# Side-chain edits in a minibinder against interleukin-1

A leucine near the N terminus of the target, interleukin-1, sits in a loop surrounded by side chains from the first two helices of a 65-residue minibinder. The binder's third helix lies across a largely hydrophobic patch of target strands, and its fourth meets a more polar loop.

Target sequence: SYLTVTVTIMPCKYPESLEKGKGVPIYLGIKQPEMCLYCEDIGGKPTLQLKNQKILDLYNHAEPVKPFLFYHETTGRTSTFESVAFPGWFIASSETNQPIFLTSELGNVYNTAFQLDFKV

Starting binder sequence: ETLLEYLVRDKGLDEVEFSSAMERASEKERRQFYMIILGILIALYSGNKEAFQRNLEMLKKKARQ

Co-folded model of the target and the binder:
């Protein structure tokens, strides 16, 4: 029964009001139940959260709902996801037993060690 | 085909074990599962095979507890 949980992506309809040259602004979520990834300042730090929220409601909103938006940019075979609400903060995967999170530390990405994606 | 159906078919996620864990889970614990599942999707889009495997193993371990 839980195999019907579906990941969903919807592009923002109004990208012209957002920063140009940063890739496609998208909403990211799941259905069954209806939840979306969003970014919130917690204790002075941009933090990735999962909120009860229908992705279609965000898509249909009259204006971009920036805390729920990520710039999806593809370089070669890889993709990055930058928070629209918190420029310079990206979705990252931890080497520890922790789920995805936001990071502004892109040093590992630009390290000459040929890493595929950055890591905090 | 959903991402979870793919993981069951090709990546060794045990459907009964996962479904049972989700049924037992509190709302807060289900959010943790959903965050891991989204992390697997992000790893696929990022082309990060190590992140994919780490998140997949995290999902499997959480389902076994």
């Amino acid at each position: 029964s839980y195999l019907t949980v579906t990941v969903t992506i919807m592009p923002c309809k109004y990208p012209e009001s957002l920063e140009k040259g940063k890739g496609v602004p998208i909403y990211l979520g799941i259905k069954q139940p209806e939840m979306c990834l969003y970014c919130e300042d917690i204790g002075g730090k941009p933090t990735l959260q999962l909120k009860n929220q229908k992705i279609l409601d965000l898509y249909n909103h009259a204006e971009p709902v920036k805390p729920f938006l990520f710039y999806h940019e593809t370089t070669g075979r890889t993709s990055t996801f930058e928070s629209v609400a918190f420029p310079g903060w990206f979705i990252a995967s931890s080497e520890t037993n922790q789920p995805i999170f936001l990071t502004s530390e892109l040093g590992n990405v630009y390290n000459t060690a040929f890493q595929l994606d950055f890591k905090v | 085909e959903t991402l979870l159906e793919y993981l069951v078919r090709d990546k060794g996620l045990d459907e009964v074990e996962f479904s049972s864990a989700m049924e037992r889970a509190s709302e807060k614990e289900r959010r943790q599962f959903y965050m891991i599942i989204l992390g697997i999707l992000i790893a696929l889009y990022s082309g990060n095979k190590e992140a994919f495997q780490r998140n997949l193993e995290m999902l499997k371990k959480k389902a076994r507890q």

Every structure and binding outcome described here is computed rather than measured. Each design is compared with the template, meaning the best binder so far, which is initially the starting sequence.

Design 1. Binder R31, in helix 3, rests against target M35. With R31I, the predicted association with the target seems to hold. The isoleucine keeps that contact and also reaches target L50, but the extra hydrophobic contact apparently adds little. The template stays as it is.

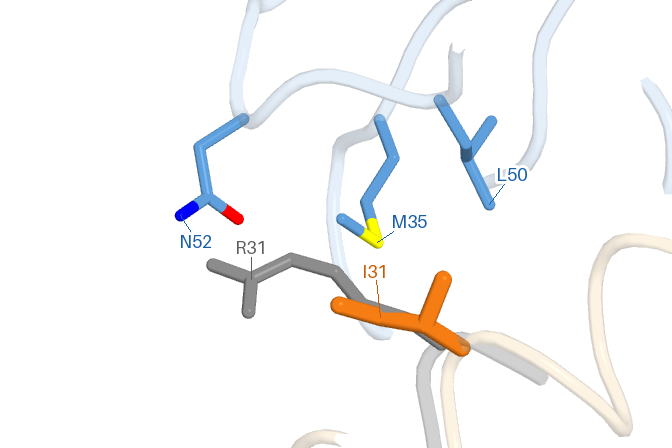
R31I beside target M35, L50 and N52, with the old side chain in gray, the new one in orange and target residues in blue. In every panel, a dashed line is a polar contact in that particular model; some don't hold up in repeat predictions, and the text doesn't count them.

Design 2. Consider R31E, which reverses the charge of the same arginine next to target M35. Relative to the template, predicted affinity is neither raised nor lowered. Glutamate also touches M35. Positive, negative and nonpolar side chains fare alike, suggesting that charge matters little here. R31 stays.

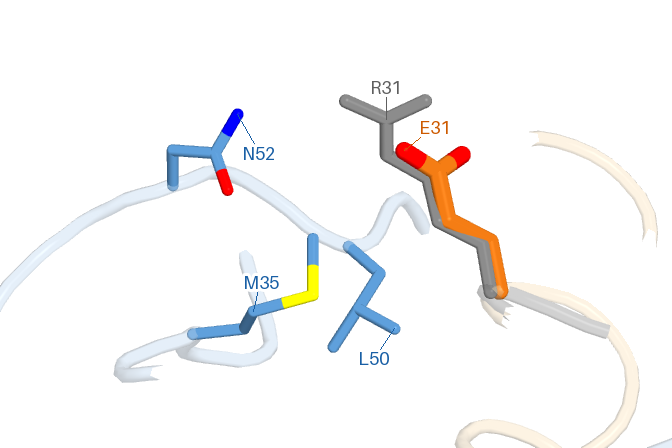
R31E with target M35, L50 and N52.

Design 3. Binder E15, in helix 2, touches L3, the target's N-terminal leucine. The E15Y variant looks like a far worse binder than the template in the prediction. No reliable bound arrangement emerges, so there are no new contacts to interpret. The ring's bulk or the loss of charge could be responsible.

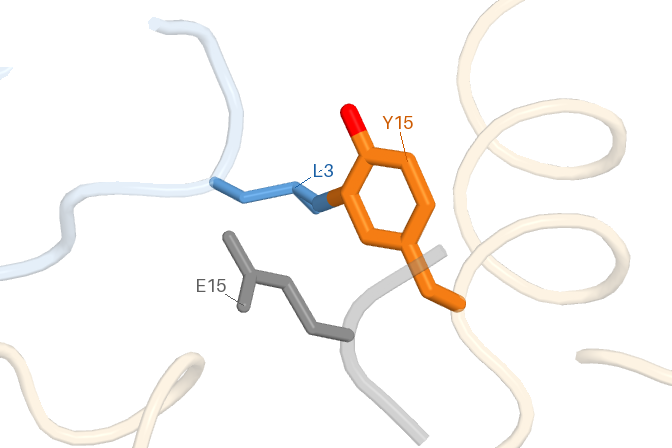
E15Y next to target L3.

Design 4. Binder G39, in helix 3, only grazes target I100. Consider G39V, which tends to worsen modelled binding greatly. The binder cannot be placed with confidence. Glycine probably lets the helix approach the target more closely than a branched side chain allows.

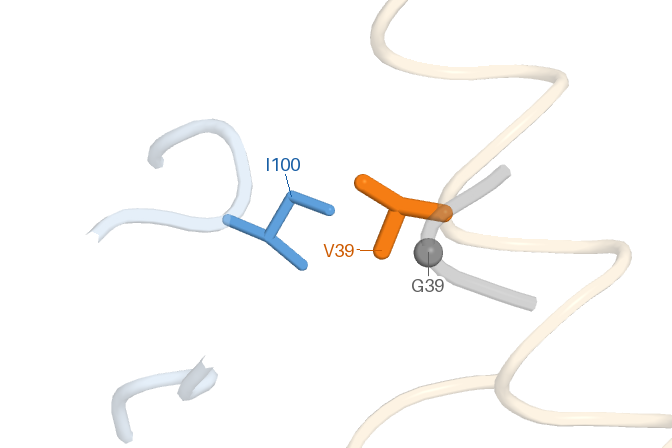
G39V next to target I100.

Design 5. Binder L41, in helix 3, lies against the target's strand residues V7 and I9. L41Y is expected to raise affinity substantially. Tyrosine keeps both partners, while binder I36, L38 and I42 gain contacts with target P99, V7 and F114, respectively. Binder Y45 leaves target I9, and binder S46 loses its hydrogen bond to the backbone of target S79. The larger ring may seat the whole helix better on the hydrophobic patch. This design becomes the template.

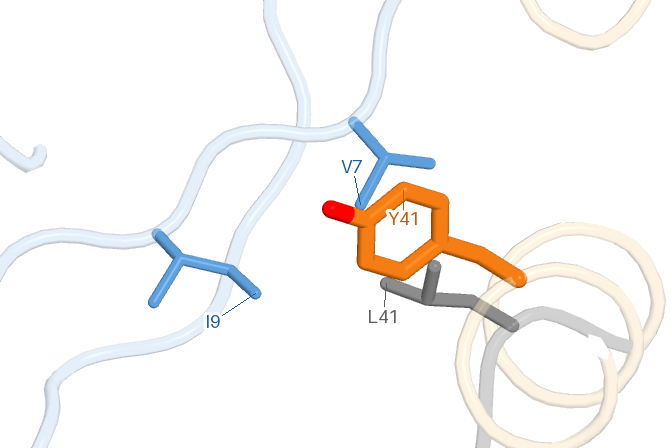
L41Y with target V7 and I9.

Design 6. G39V is now made alongside Y41, again replacing a glycine that just brushes target I100. Following this edit, the modelled complex shows severely impaired binding. Valine does contact I100, and binder M35 and Y45 pick up target L50 and F81. However, binder T2, I36 and K49 lose target T6, P99 and F118, respectively. Such scattered changes suggest that the added bulk shifts the whole binder, so glycine is retained.

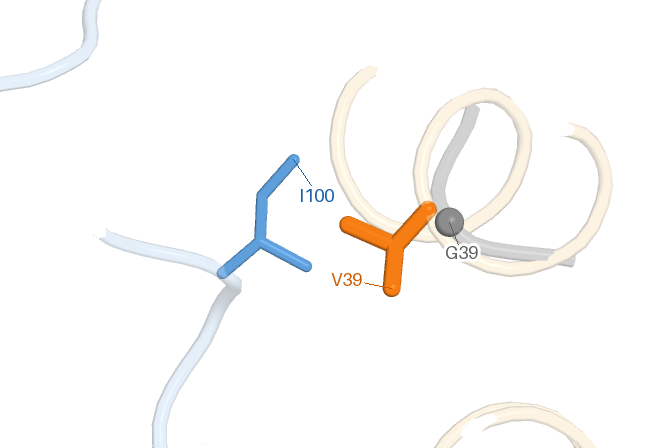
G39V in the Y41 template, with target I100.

Design 7. Binder S46, at the end of helix 3, touches target F114 and shares a backbone-to-backbone hydrogen bond with target L116. With S46N, the predicted association seems to deteriorate. Asparagine trades both interactions for contact with target S79. Binder A51 also loses F114, although binder M35 gains target L50. A small side chain may be needed to keep this end of the helix near the F114 loop.

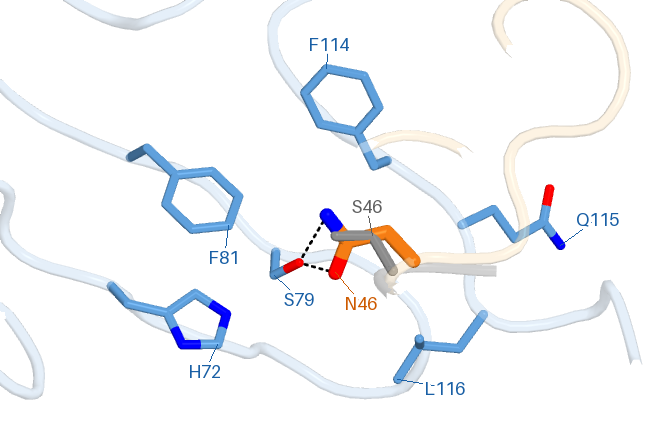
S46N among target H72, S79, F81, F114, Q115 and L116.

Design 8. Consider Y41I, which replaces the binder ring lying on target V7 and I9. Relative to the template, computed affinity is lowered. Isoleucine reaches only V7, and binder I42, S46 and N48 all part from target F114, while binder M35 gains target L50. Both leucine and isoleucine trail tyrosine, so size or shape probably matters beyond hydrophobicity alone. Y41 stays.

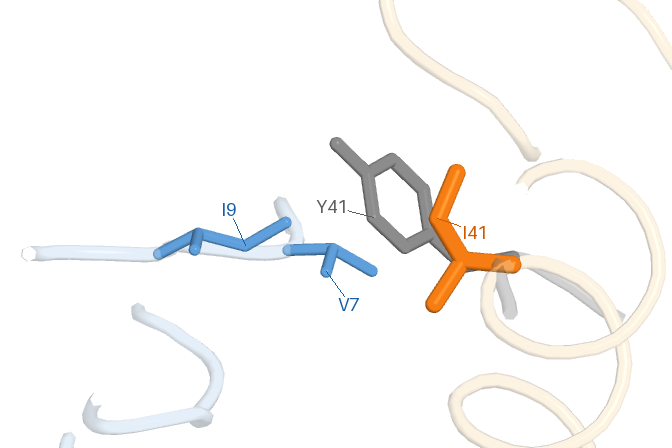
Y41I with target V7 and I9.

Design 9. Binder E23, in helix 2, leans on target Y2. E23V is expected to lower affinity for the target. Valine still touches Y2, and the only lost contact is a distant one, between binder L44 and target F118. The local contacts do not explain the result, though valine's weaker preference for helices may contribute.

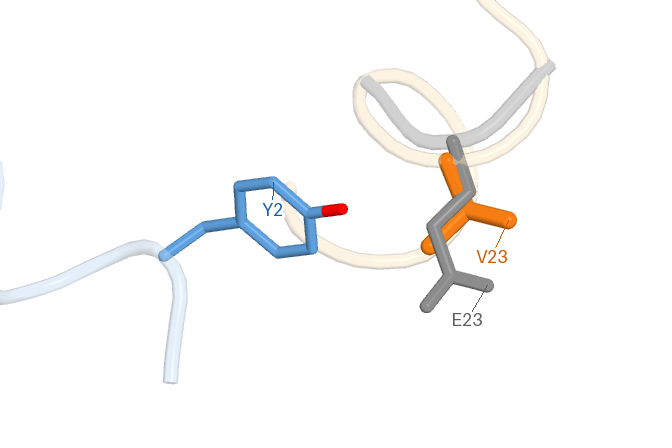
E23V next to target Y2.

Design 10. Binder A51, in helix 4, sits against target F114. Consider A51Q, which is predicted to worsen binding sharply. The resulting complex is too uncertain to interpret. A long polar side chain plausibly cannot fit where a methyl group meets the aromatic ring.

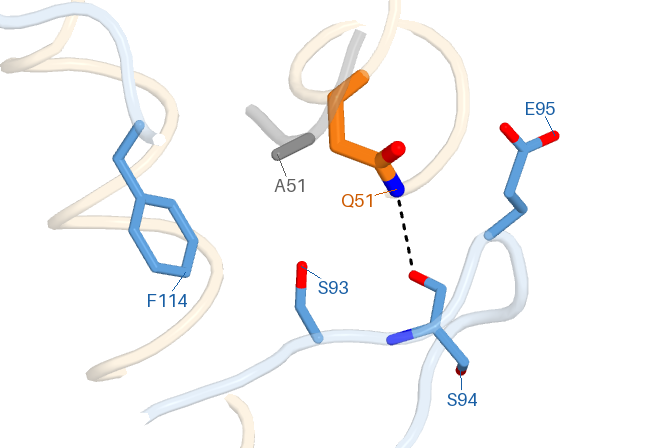
A51Q with target S93, S94, E95 and F114.

Design 11. E15M puts a flexible, nonpolar side chain in place of the binder glutamate beside target L3. The edit is expected to lower affinity greatly. Methionine still touches L3, and only the contact between binder L38 and target G29 disappears, which hardly explains so large a drop. Taken with E15Y, this suggests that the carboxylate itself matters, perhaps through electrostatics or the binder's own fold.

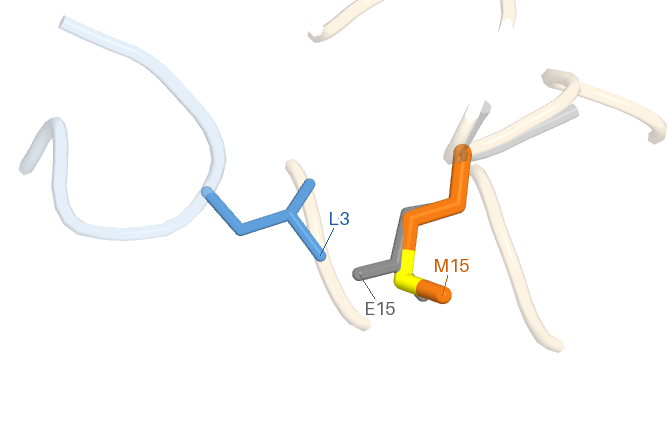
E15M next to target L3.

Design 12. Binder F18, in helix 2, contacts both Y2 and L3 of the target. Following F18I, the computed complex shows much weaker binding. Isoleucine misses Y2 and scarcely reaches L3. Binder T2 and V8 lose their packing against target T6 and L3, though binder M35 gains target L50. The broad phenyl ring likely supports the target's N-terminal segment in a way that a shorter, branched chain cannot.

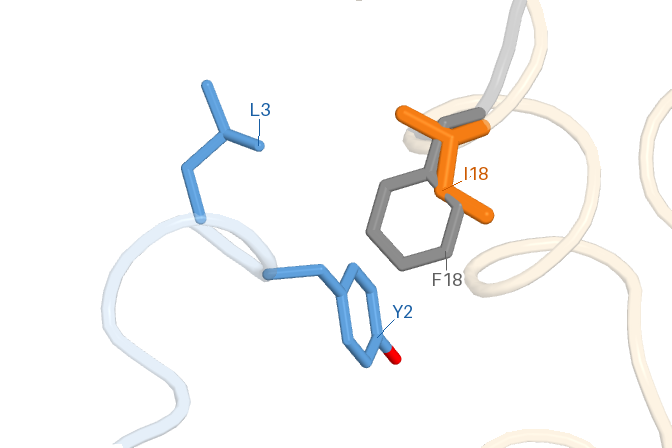
F18I with target Y2 and L3.

Design 13. S46H replaces the binder serine that meets target F114 and pairs with the backbone of target L116. With this edit, the modelled association seems to weaken. Histidine lies against target S79 and F81 instead. Binder M35 gains target L50, but binder A51 loses F114 and binder N55 loses its hydrogen bond to target S93. As with asparagine, the larger residue appears to cost the binder its hold on the F114 loop.

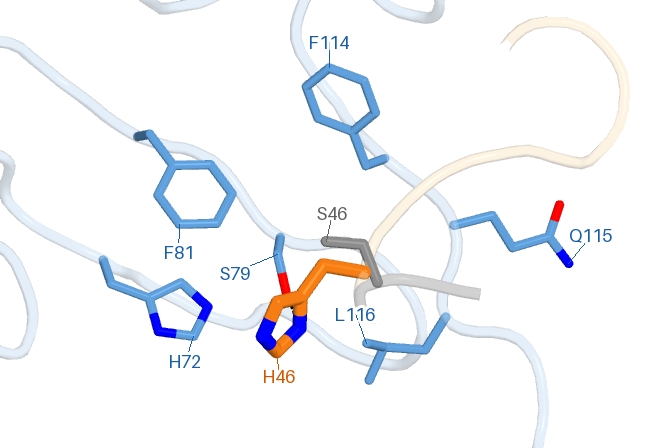
S46H among target H72, S79, F81, F114, Q115 and L116.

Design 14. Consider R30Y, at a helix 3 arginine that makes only glancing contact with target Y2 in the template. Predicted affinity falls steeply. No dependable placement of the binder is found, leaving the cause open. Arginine hydrogen-bonds to Y2 in the starting complex, so its reach and polar tip may be hard to replace with a rigid ring.

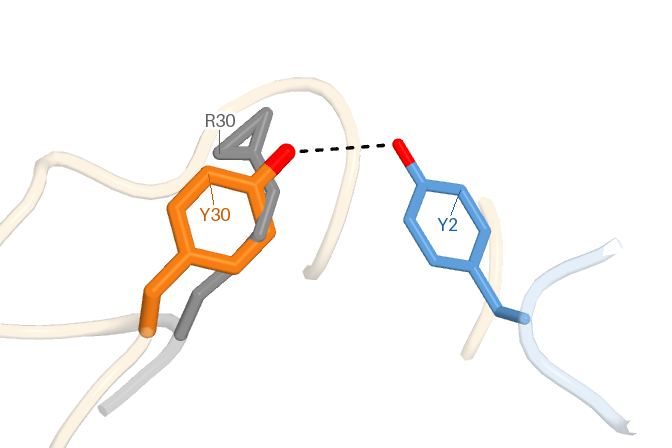
R30Y next to target Y2.

Design 15. Binder K49, in helix 4, lies along target D117 and F118. In the prediction, the K49Y variant looks like neither a better nor a worse binder than the template. Tyrosine only skims D117, binder E23 loses target Y2, and binder S46 and N48 lose target F114. These contacts seem dispensable here, a reminder that a lost contact need not mean weaker predicted binding. The template still carries L41Y alone.

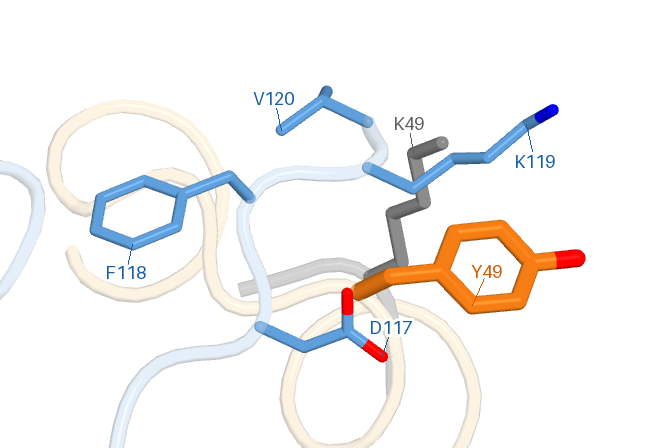
K49Y with target D117, F118, K119 and V120.

Design 16. Binder Y45, in helix 3, touches target H72 in the template. Consider Y45I, which tends to improve computed binding. Isoleucine settles against target F81 and binder Y41 gains target L28, while binder K49 loses target F118. With a tyrosine one helical turn away at position 41, a compact hydrophobic residue may fit the strands better than a second ring. The edit is kept.

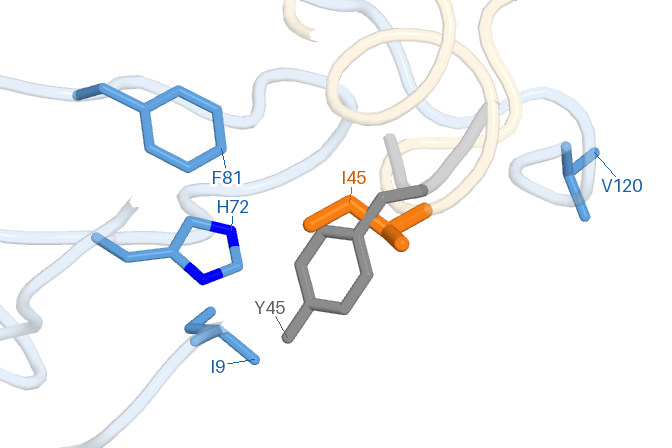
Y45I with target I9, H72, F81 and V120.

The best design overall is L41Y+Y45I. It is predicted to bind far better than the starting sequence, and its interface is modelled with confidence.

Final binder sequence: ETLLEYLVRDKGLDEVEFSSAMERASEKERRQFYMIILGIYIALISGNKEAFQRNLEMLKKKARQ

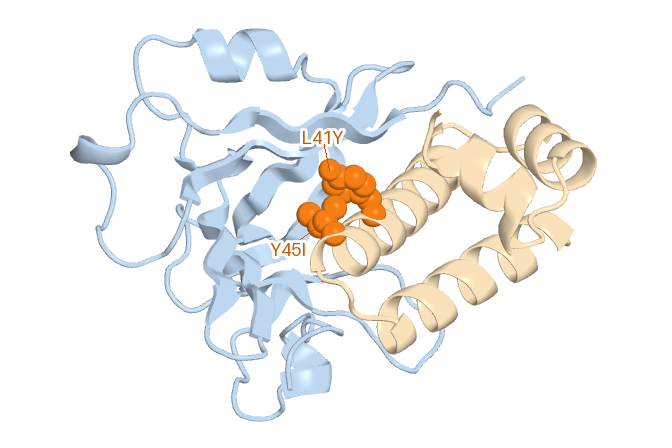
The whole final complex, with the target in pale blue, the binder in pale orange and the L41Y+Y45I side chains as orange spheres.

## What the target wants from a binder

The predictions favor a hydrophobic face on helix 3, where binder Y34, M35, L38 and I42 cover target residues including I30, L37, L50 and F81. These binder positions are never edited, so their role is inferred from contacts alone. Further along, the preferred pairing is tyrosine at 41, against target V7 and L28, with isoleucine at 45, against target F81.

Around target Y2 and L3, the predictions favor an aromatic ring at binder position 18, glutamates at 15 and 23, and arginine at 30. At the polar loop, binder R54 and N55 supply modelled hydrogen bonds to target S93. Binder positions 31 and 49 tolerate the replacements tried.

The predictions argue against added bulk at binder G39, S46 and A51, against isoleucine in place of the rings at 18 and 41, and against swapping the charged residues near the target's N terminus for hydrophobic or aromatic ones.